# Designing a minibinder against Cmr5

The target was the CRISPR type III-B/RAMP module-associated protein Cmr5, from Thermococci.

Target sequence: MRNMPAREMRMEMFLRALLRRDFDKAKSHLDKLQKLVKEEDEWGRGYLKALNGFMSAIKDNDTDSLIIMLLNNPDEERIKEFLRNFEEIKNQEFRDDYEKGYYTAWVELLQAYLSQARLQLKERKGD

Starting binder, the initial baseline: MESWWEEIARRLLRRAARRRGISPEELERALEAAKAVADSDDFFSFVARVLYYLDLDPPDFFA

Predicted complex (target, then binder):
């Protein structure tokens, strides 16, 4: 049996709700994430900064934000390129814990988006 | 750099500049200077160069 950390399971729920624009559920999951991630820790501060940024940008339709620009003109190749670059950045030894947490959240968002897009494609073809 | 990538970069840099009180004129000069130095930069290199010219380097630039 694979054991996912409680944070990773809650993040998956948060991102799924957020990408469906279910803001009530997304907010509930974000509140749980704030209890699971220690905000006094720099990694946690960066991670939560990104999650709050995702929530604000989508709720407010911030058309100059990266997340809204990617959602409004989705392209798997462009999303994979950002994912590759954010993975590289988060693994650089000289990055502080704030940046590592911040870019970890971005990696998880883009992975969730690619998984959700593929699932939606299968459901349509299975109809 | 493809036009879609350039548009993304310009929008993100505009957002960052607004948050820091950088004028649109100063941003445009930095964008043109960055293009003049390295016209073939990829997206991440171009953004980093413009931020450097503006004396900006927010660690949470993308969100």
């Amino acid at each position: 049996m694979r054991n996912m950390p409680a944070r990773e399971m809650r993040m998956e729920m948060f991102l799924r709700a957020l990408l469906r624009r279910d803001f009530d559920k997304a907010k509930s999951h974000l509140d749980k994430l704030q209890k699971l991630v220690k905000e006094e820790d720099e990694w946690g501060r960066g991670y939560l900064k990104a999650l709050n940024g995702f929530m604000s940008a989508i709720k407010d339709n911030d058309t100059d934000s990266l997340i809204i620009m990617l959602l409004n003109n989705p392209d798997e190749e462009r999303i994979k390129e950002f994912l590759r670059n954010f993975e590289e950045i988060k693994n650089q030894e000289f990055r502080d814990d704030y940046e590592k947490g911040y870019y970890t959240a971005w990696v998880e968002l883009l992975q969730a988006y690619l998984s959700q897009a593929r699932l939606q494609l299968k459901e349509r073809k299975g109809d | 750099m493809e036009s879609w990538w350039e548009e993304i970069a310009r929008r993100l840099l505009r957002r960052a500049a607004r948050r820091r009180g950088i004028s649109p004129e100063e941003l445009e000069r930095a964008l043109e200077a960055a293009k003049a130095v390295a016209d073939s930069d990829d997206f991440f290199s171009f953004v980093a160069r413009v931020l450097y010219y503006l004396d900006l380097d927010p660690p949470d630039f993308f969100a």

Every structure and binding outcome described here came from calculation, not from experiment.

## 1. Arg11 to Glu and Phe44 to Tyr

Changing binder Arg11 to Glu and Phe44 to Tyr was predicted to weaken binding greatly. Arg11 had hydrogen-bonded to the backbone of target Thr63 and touched Met69, while Phe44 had rested against target Phe82, Asn85 and Phe86. The variant could not be placed reliably, and neither change could be blamed alone. The baseline stayed.

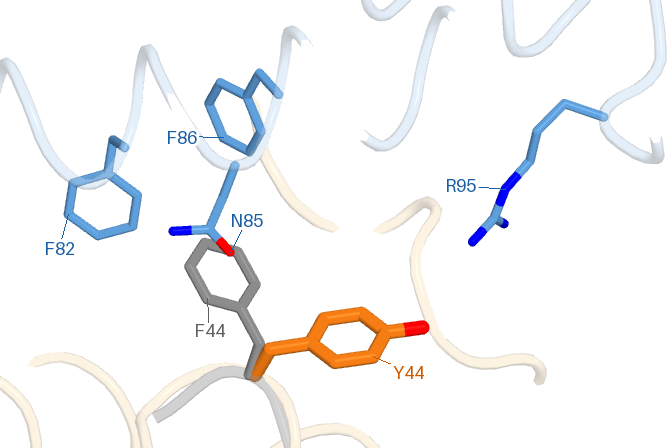
Phe44 to Tyr, overlaid on the earlier pose, with the old side chain gray, the new one orange and target Phe82, Asn85, Phe86 and Arg95 blue. In every panel, a dashed line is a polar contact in that particular model; some don't hold up in repeat predictions, and the text doesn't count them.

## 2. Trp5 to Arg and Pro58 to Ser

With Trp5 to Arg and Pro58 to Ser, the variant was predicted to bind better. In binder helix 1, Trp5 had lain against target Arg78, Glu81 and Phe82; Arg5 instead formed a salt bridge with Glu81. Binder Trp4, Ile8 and Phe44 gained contacts with target Glu81, Phe82 and Ile89, respectively. Loop position 58 had no lasting target contact before or after. Charge pairing was a plausible cause, though the changes were not separated. Both entered the new baseline.

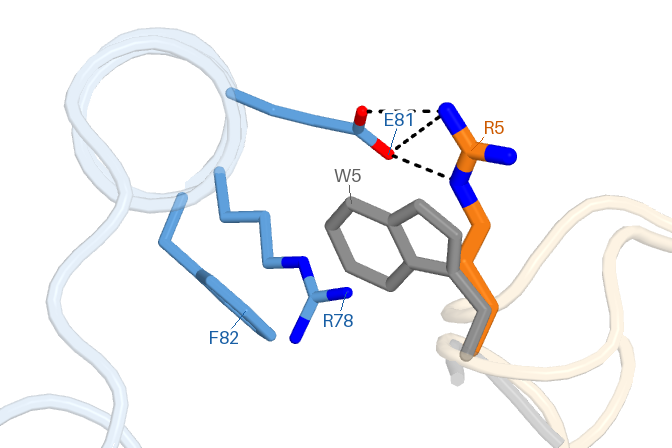
Trp5 to Arg, beside target Arg78, Glu81 and Phe82.

## 3. Asp60 to Glu

Asp60 to Glu, in the binder's terminal loop, was strongly disfavored by the calculation. Asp60 had fitted against target Lys49, Tyr98 and Tyr102, with a hydrogen bond to Tyr98 and a backbone hydrogen bond to Tyr102. Glu60 kept only the Lys49 contact, and binder Phe62 also lost its backbone bond to Tyr102. Since the charge was conserved, the extra methylene probably disturbed the loop's fit. The change was dropped.

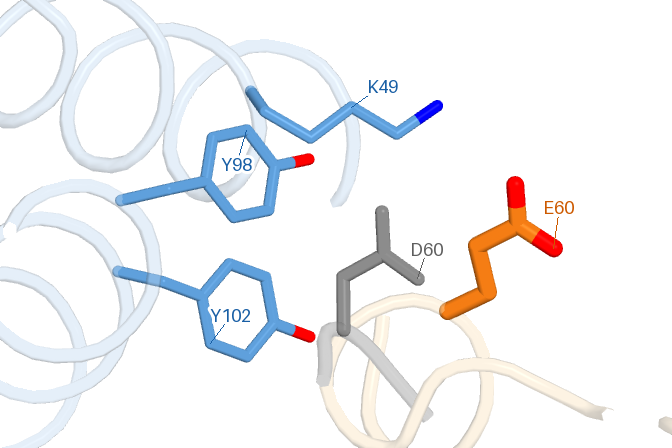
Asp60 to Glu, with target Lys49, Tyr98 and Tyr102.

## 4. Phe44 to Asn

Predicted binding was essentially unchanged by Phe44 to Asn in binder helix 3. The ring's contacts with target Phe82, Asn85, Phe86 and Ile89 gave way to a hydrogen bond with Asn85, and binder Arg19 came near the similarly charged target Lys49. The new bond may have offset the lost packing. The baseline kept Phe44.

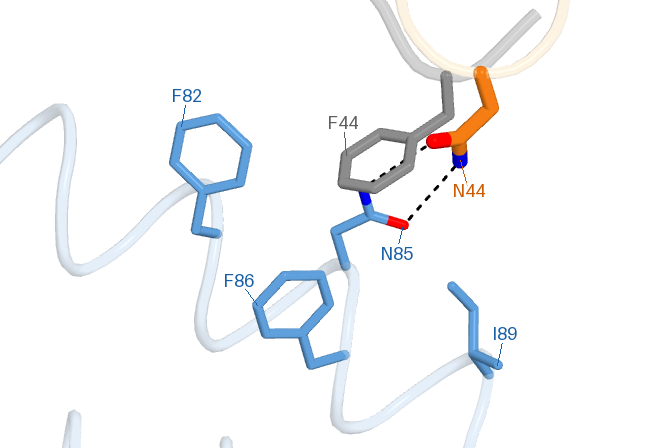
Phe44 to Asn, near target Phe82, Asn85, Phe86 and Ile89.

## 5. Arg5 to Pro and Asp60 to Glu

Combining Arg5 to Pro with Asp60 to Glu sharply reduced predicted binding, and neither was kept. No dependable model of the complex emerged. Proline could not reproduce the salt bridge to target Glu81 and may have distorted binder helix 1, but Glu60 had already been very costly alone.

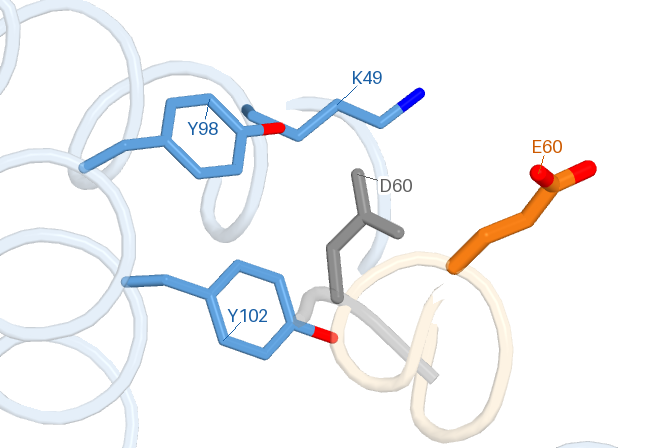
Asp60 to Glu, beside target Lys49, Tyr98 and Tyr102.

## 6. Trp4 to Phe and Asp60 to Glu

The variant carrying Trp4 to Phe and Asp60 to Glu was predicted to bind far worse and was set aside. In binder helix 1, Trp4 had leaned on target Arg78 and Glu81. The new arrangement was uncertain, and with Glu60 present, this variant revealed little about the smaller ring.

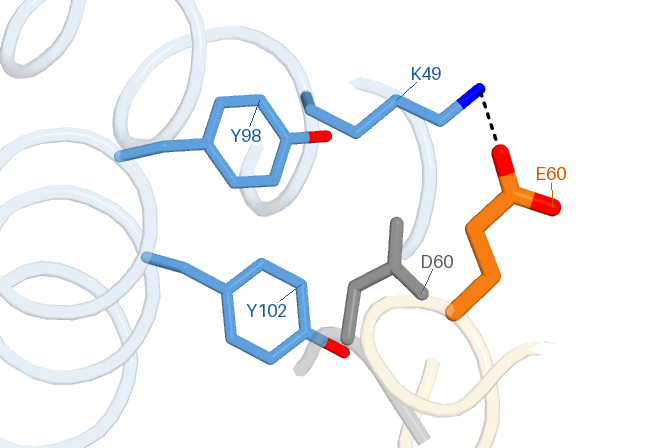
Asp60 to Glu, shown with target Lys49, Tyr98 and Tyr102.

## 7. Trp4 to Val and Arg15 to Leu

Together, Trp4 to Val and Arg15 to Leu were heavily disfavored by the calculation. Binder Arg15 had formed a salt bridge with target Asp62 and touched Asp64 and Ser65. Leucine offered that acidic loop no charge, and valine had much less surface than tryptophan. Either loss could have mattered, but no trustworthy pose was available to check. The baseline held.

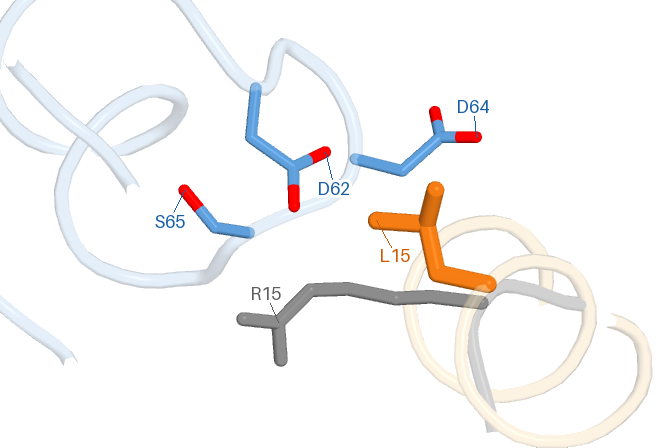
Arg15 to Leu, overlaid on the earlier pose, with target Asp62, Asp64 and Ser65.

## 8. Phe62 to Asp and Ala63 to Ser

Phe62 to Asp and Ala63 to Ser, at the binder's tip, were predicted to weaken binding severely. Phe62 had nestled among target Leu66, Phe86, Tyr103 and Trp106. The aspartate instead paired with target Lys49 and bonded to Tyr102, while binder Phe61 took over part of the vacated site. Ser63 exchanged alanine's contacts with target Phe54, Tyr102 and Trp106 for target Ala57 and Asp62. The loop had apparently rearranged, perhaps to keep a charge out of a hydrophobic pocket. Neither change was retained.

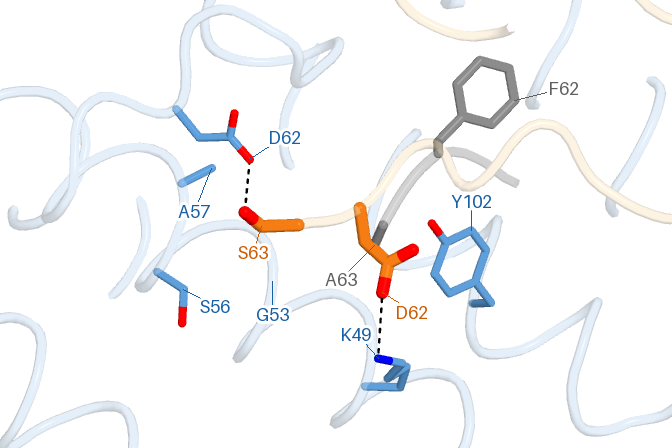
Phe62 to Asp and Ala63 to Ser, with the old binder overlaid on the new pose, near target Lys49, Ala57, Asp62 and Tyr102.

## 9. Arg5 to Tyr and Arg18 to Lys

After Arg5 to Tyr and Arg18 to Lys, predicted binding was greatly reduced. Tyr5 hydrogen-bonded to target Glu81 and touched Phe82, but supplied no positive charge. Lys18 failed to keep arginine's salt bridge with target Asp64, possibly through shorter reach. Losing charge pairs at both ends of binder helix 1 was a likely explanation, and both arginines stayed.

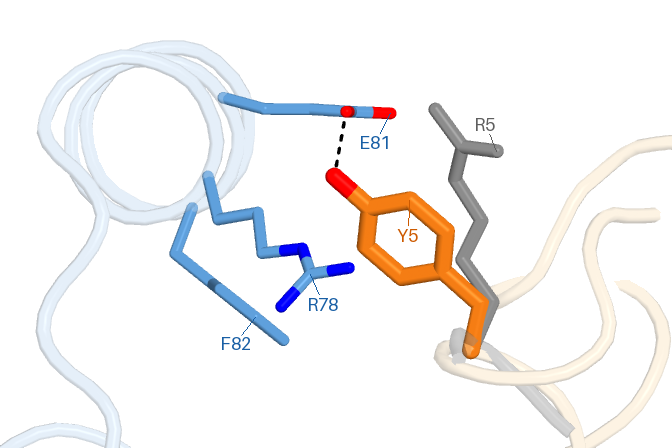
Arg5 to Tyr, with target Arg78, Glu81 and Phe82.

## 10. Asp60 to Leu

With Asp60 to Leu, the binder was predicted to bind much worse. Leucine touched only target Tyr98, and the position's hydrogen bonds disappeared, as did the backbone bond from binder Phe62 to target Tyr102. The loop seemed to need a short polar side chain here, and the baseline kept Asp60.

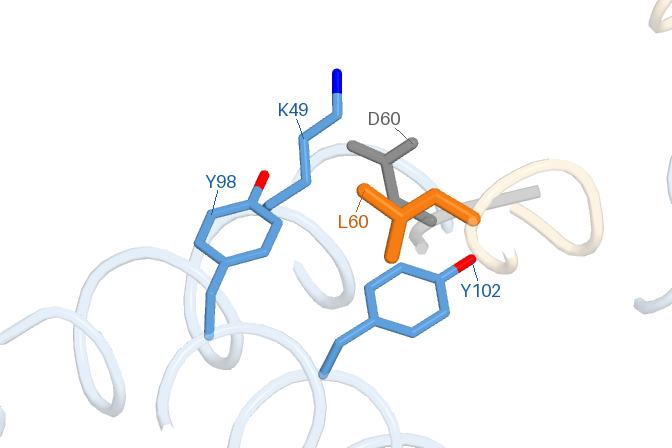
Asp60 to Leu, beside target Lys49, Tyr98 and Tyr102.

## 11. Asp60 to Glu and Ala63 to Thr

Pairing Asp60 to Glu with Ala63 to Thr reduced predicted binding. Glu60 kept its contacts with target Lys49 and Tyr98 but lost Tyr102. Thr63 preserved alanine's contacts, reached target Gly53 and added a hydrogen bond to Tyr102. The penalty was milder than for Glu60 alone, suggesting that threonine partly compensated. It was not tested with Asp60, and the pair was dropped.

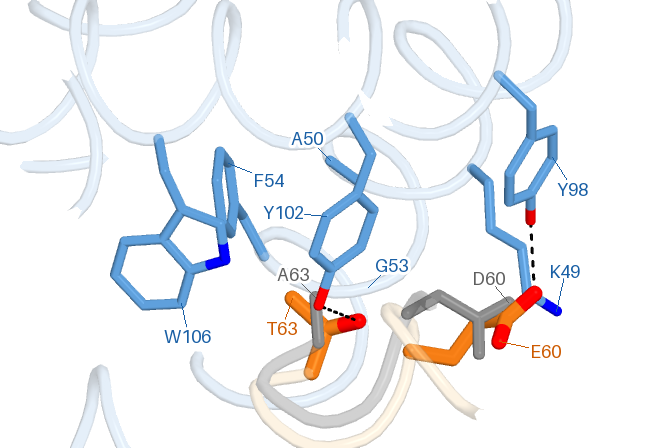
Asp60 to Glu and Ala63 to Thr, among target residues including Lys49, Gly53, Tyr98 and Tyr102.

## 12. Phe44 to Ile and Phe62 to Met

Phe44 to Ile with Phe62 to Met was disfavored by the calculation. Ile44 still lay against target Phe82, Asn85 and Phe86, trading Ile89 for Glu81, whereas Met62 found no stable partner. The binder shifted, and its Pro59 left target Tyr98 and Glu99. A flexible chain may have replaced the ring at 62 poorly, though that change was not isolated. The baseline remained.

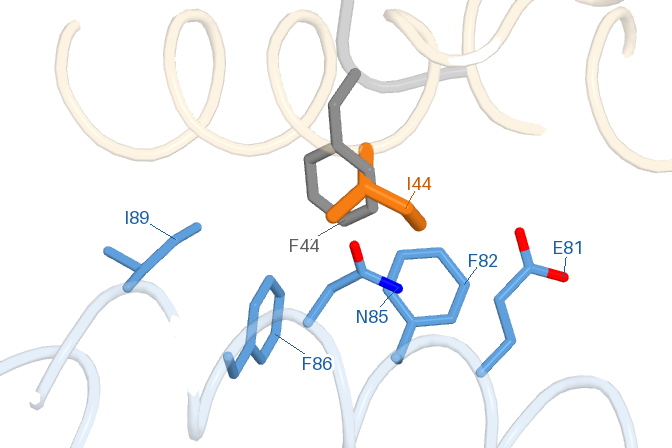
Phe44 to Ile, with target Glu81, Phe82, Asn85, Phe86 and Ile89.

## 13. Arg11 to His and Phe62 to Asn

Changing Arg11 to His and Phe62 to Asn was predicted to weaken binding greatly. His11 still touched target Met69 but lacked the baseline's bond to the Thr63 backbone and salt bridge with Asp64. Binder Asn62 left the hydrophobic pocket and hydrogen-bonded to target Asp62, and the pose moved. Both lost anchors may have contributed, and the variant was discarded.

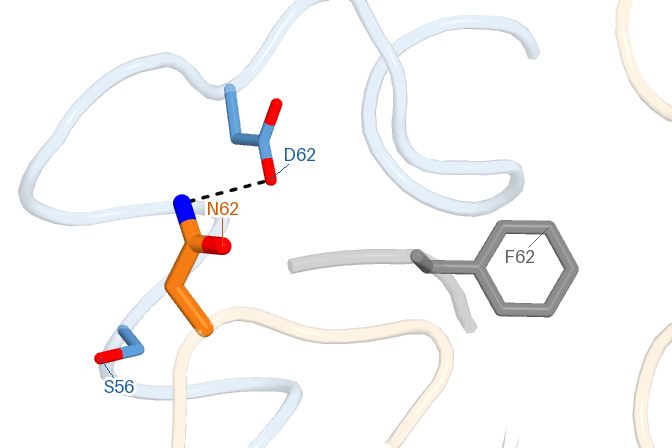
Phe62 to Asn, with the old binder overlaid on the new pose, near target Ser56 and Asp62.

## 14. Trp4 to His and Phe43 to Trp

A variant with Trp4 to His and Phe43 to Trp was predicted to bind far worse and was not adopted. It shrank the ring beside target Arg78 and Glu81 and enlarged the one on binder helix 3 that met target Phe82. Its placement was too uncertain for contacts to explain the result.

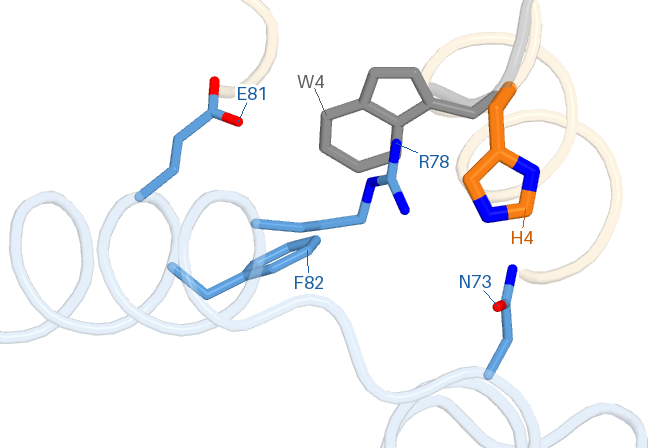
Trp4 to His, with target Asn73, Arg78, Glu81 and Phe82.

## 15. Arg15 to Asn

Arg15 to Asn, in binder helix 1, reduced predicted binding. Asparagine hydrogen-bonded to target Asp64, but the salt bridge to target Asp62 was gone, as was the one between binder Arg18 and Asp64. A short neutral side chain apparently served this acidic loop less well than a long positive one. Arg15 stayed.

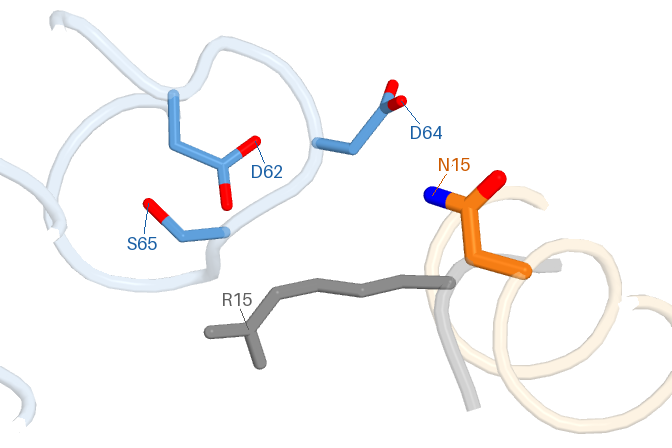
Arg15 to Asn, beside target Asp62, Asp64 and Ser65.

## 16. Ser40 to Pro

Ser40 to Pro was predicted to strengthen binding and joined the baseline. Neither residue made lasting contact with the target, so contacts did not explain the gain. Proline restricts backbone motion and may have steadied the binder loop leading into helix 3, which carried Phe43 and Phe44.

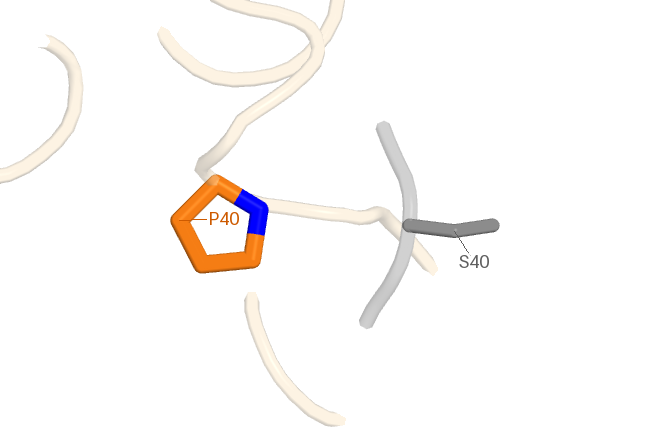
Ser40 to Pro, with the old binder overlaid on the new pose and no target residue near enough to draw.

## 17. Trp4 to Phe

On its own, Trp4 to Phe was strongly disfavored by the calculation. Phe4 kept the contact with target Arg78 but no longer reached Glu81. Aromatic character alone was therefore insufficient, and the broader indole ring probably covered this surface better, although the visible loss was modest for so large a penalty. Trp4 was retained.

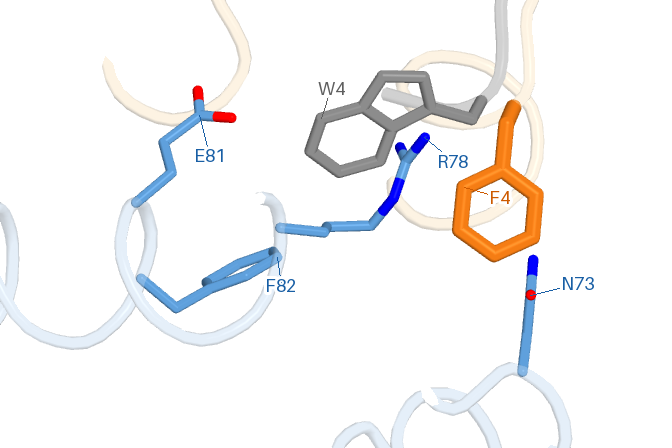
Trp4 to Phe, near target Asn73, Arg78, Glu81 and Phe82.

## 18. Arg11 to Lys and Arg18 to Glu

With Arg11 to Lys and Arg18 to Glu, the variant was predicted to bind worse. Lys11 touched target Met69 but lost the bonds to Thr63 and Asp64, and Glu18 made no persistent contact. Lysine may have lacked arginine's hydrogen-bonding geometry, while glutamate carried the same charge as target Asp64, the position's former partner. The baseline was left as it was.

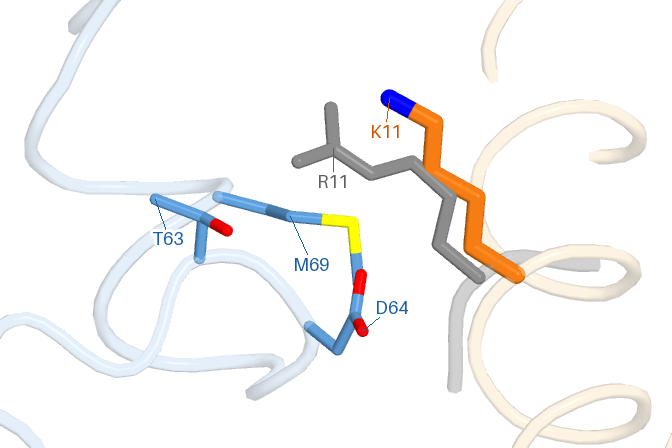
Arg11 to Lys, with target Thr63, Asp64 and Met69.

## 19. Trp4 to Phe and Ile8 to Val

Trp4 to Phe together with Ile8 to Val sharply reduced predicted binding. Phe4 met target Leu70 and Arg78 but not Glu81, and the shorter Val8 kept target Met69 but lost Phe82. Binder Arg11 also lost its salt bridge with target Asp64. Because Phe4 alone had been very costly, valine's share was unclear. Neither was kept.

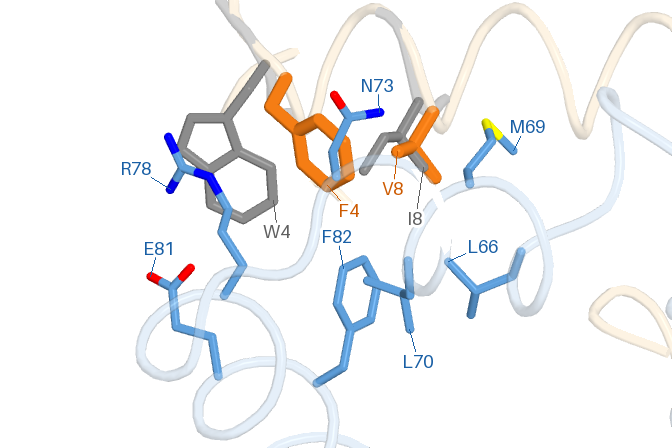
Trp4 to Phe and Ile8 to Val, among target residues including Met69, Leu70, Arg78, Glu81 and Phe82.

## What the predictions favored

The best design overall carried Trp5 to Arg, Ser40 to Pro and Pro58 to Ser. It was predicted to bind better than the start, with a confidently modelled interface.

Final binder: MESWREEIARRLLRRAARRRGISPEELERALEAAKAVADPDDFFSFVARVLYYLDLDSPDFFA

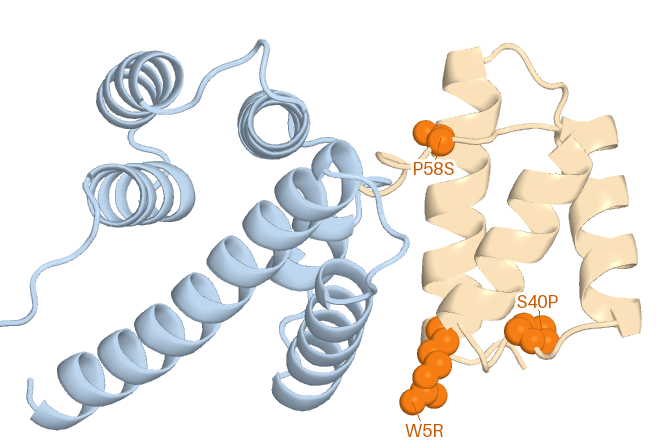
The final complex, with the target pale blue, the binder pale orange and side chains that differ from the start as orange spheres.

Along binder helix 1, the predictions favored arginines at 11, 15 and 18 facing the target's acidic loop around Asp62 and Asp64, and Arg5 facing target Glu81. They also favored the large ring of Trp4, while binder Ile8 and Leu12 supplied hydrophobic contact around target Met69.

On binder helix 3, Phe43 and Phe44 covered target Phe82, although position 44 tolerated a hydrogen-bonding asparagine. Proline was favored at nearby position 40 without steadily touching the target.

In the binder's terminal loop, the calculations preferred the short Asp60 beside target Tyr98 and Tyr102, and the aromatic Phe62 among target Leu66, Phe86, Tyr103 and Trp106.

On these predictions, the clearest changes to avoid were a longer or nonpolar residue at binder position 60, a smaller ring at 4 and a short neutral residue at 15. Replacing Phe62 or the arginines at 5, 11 and 18 was also disfavored, though that evidence came only from paired changes.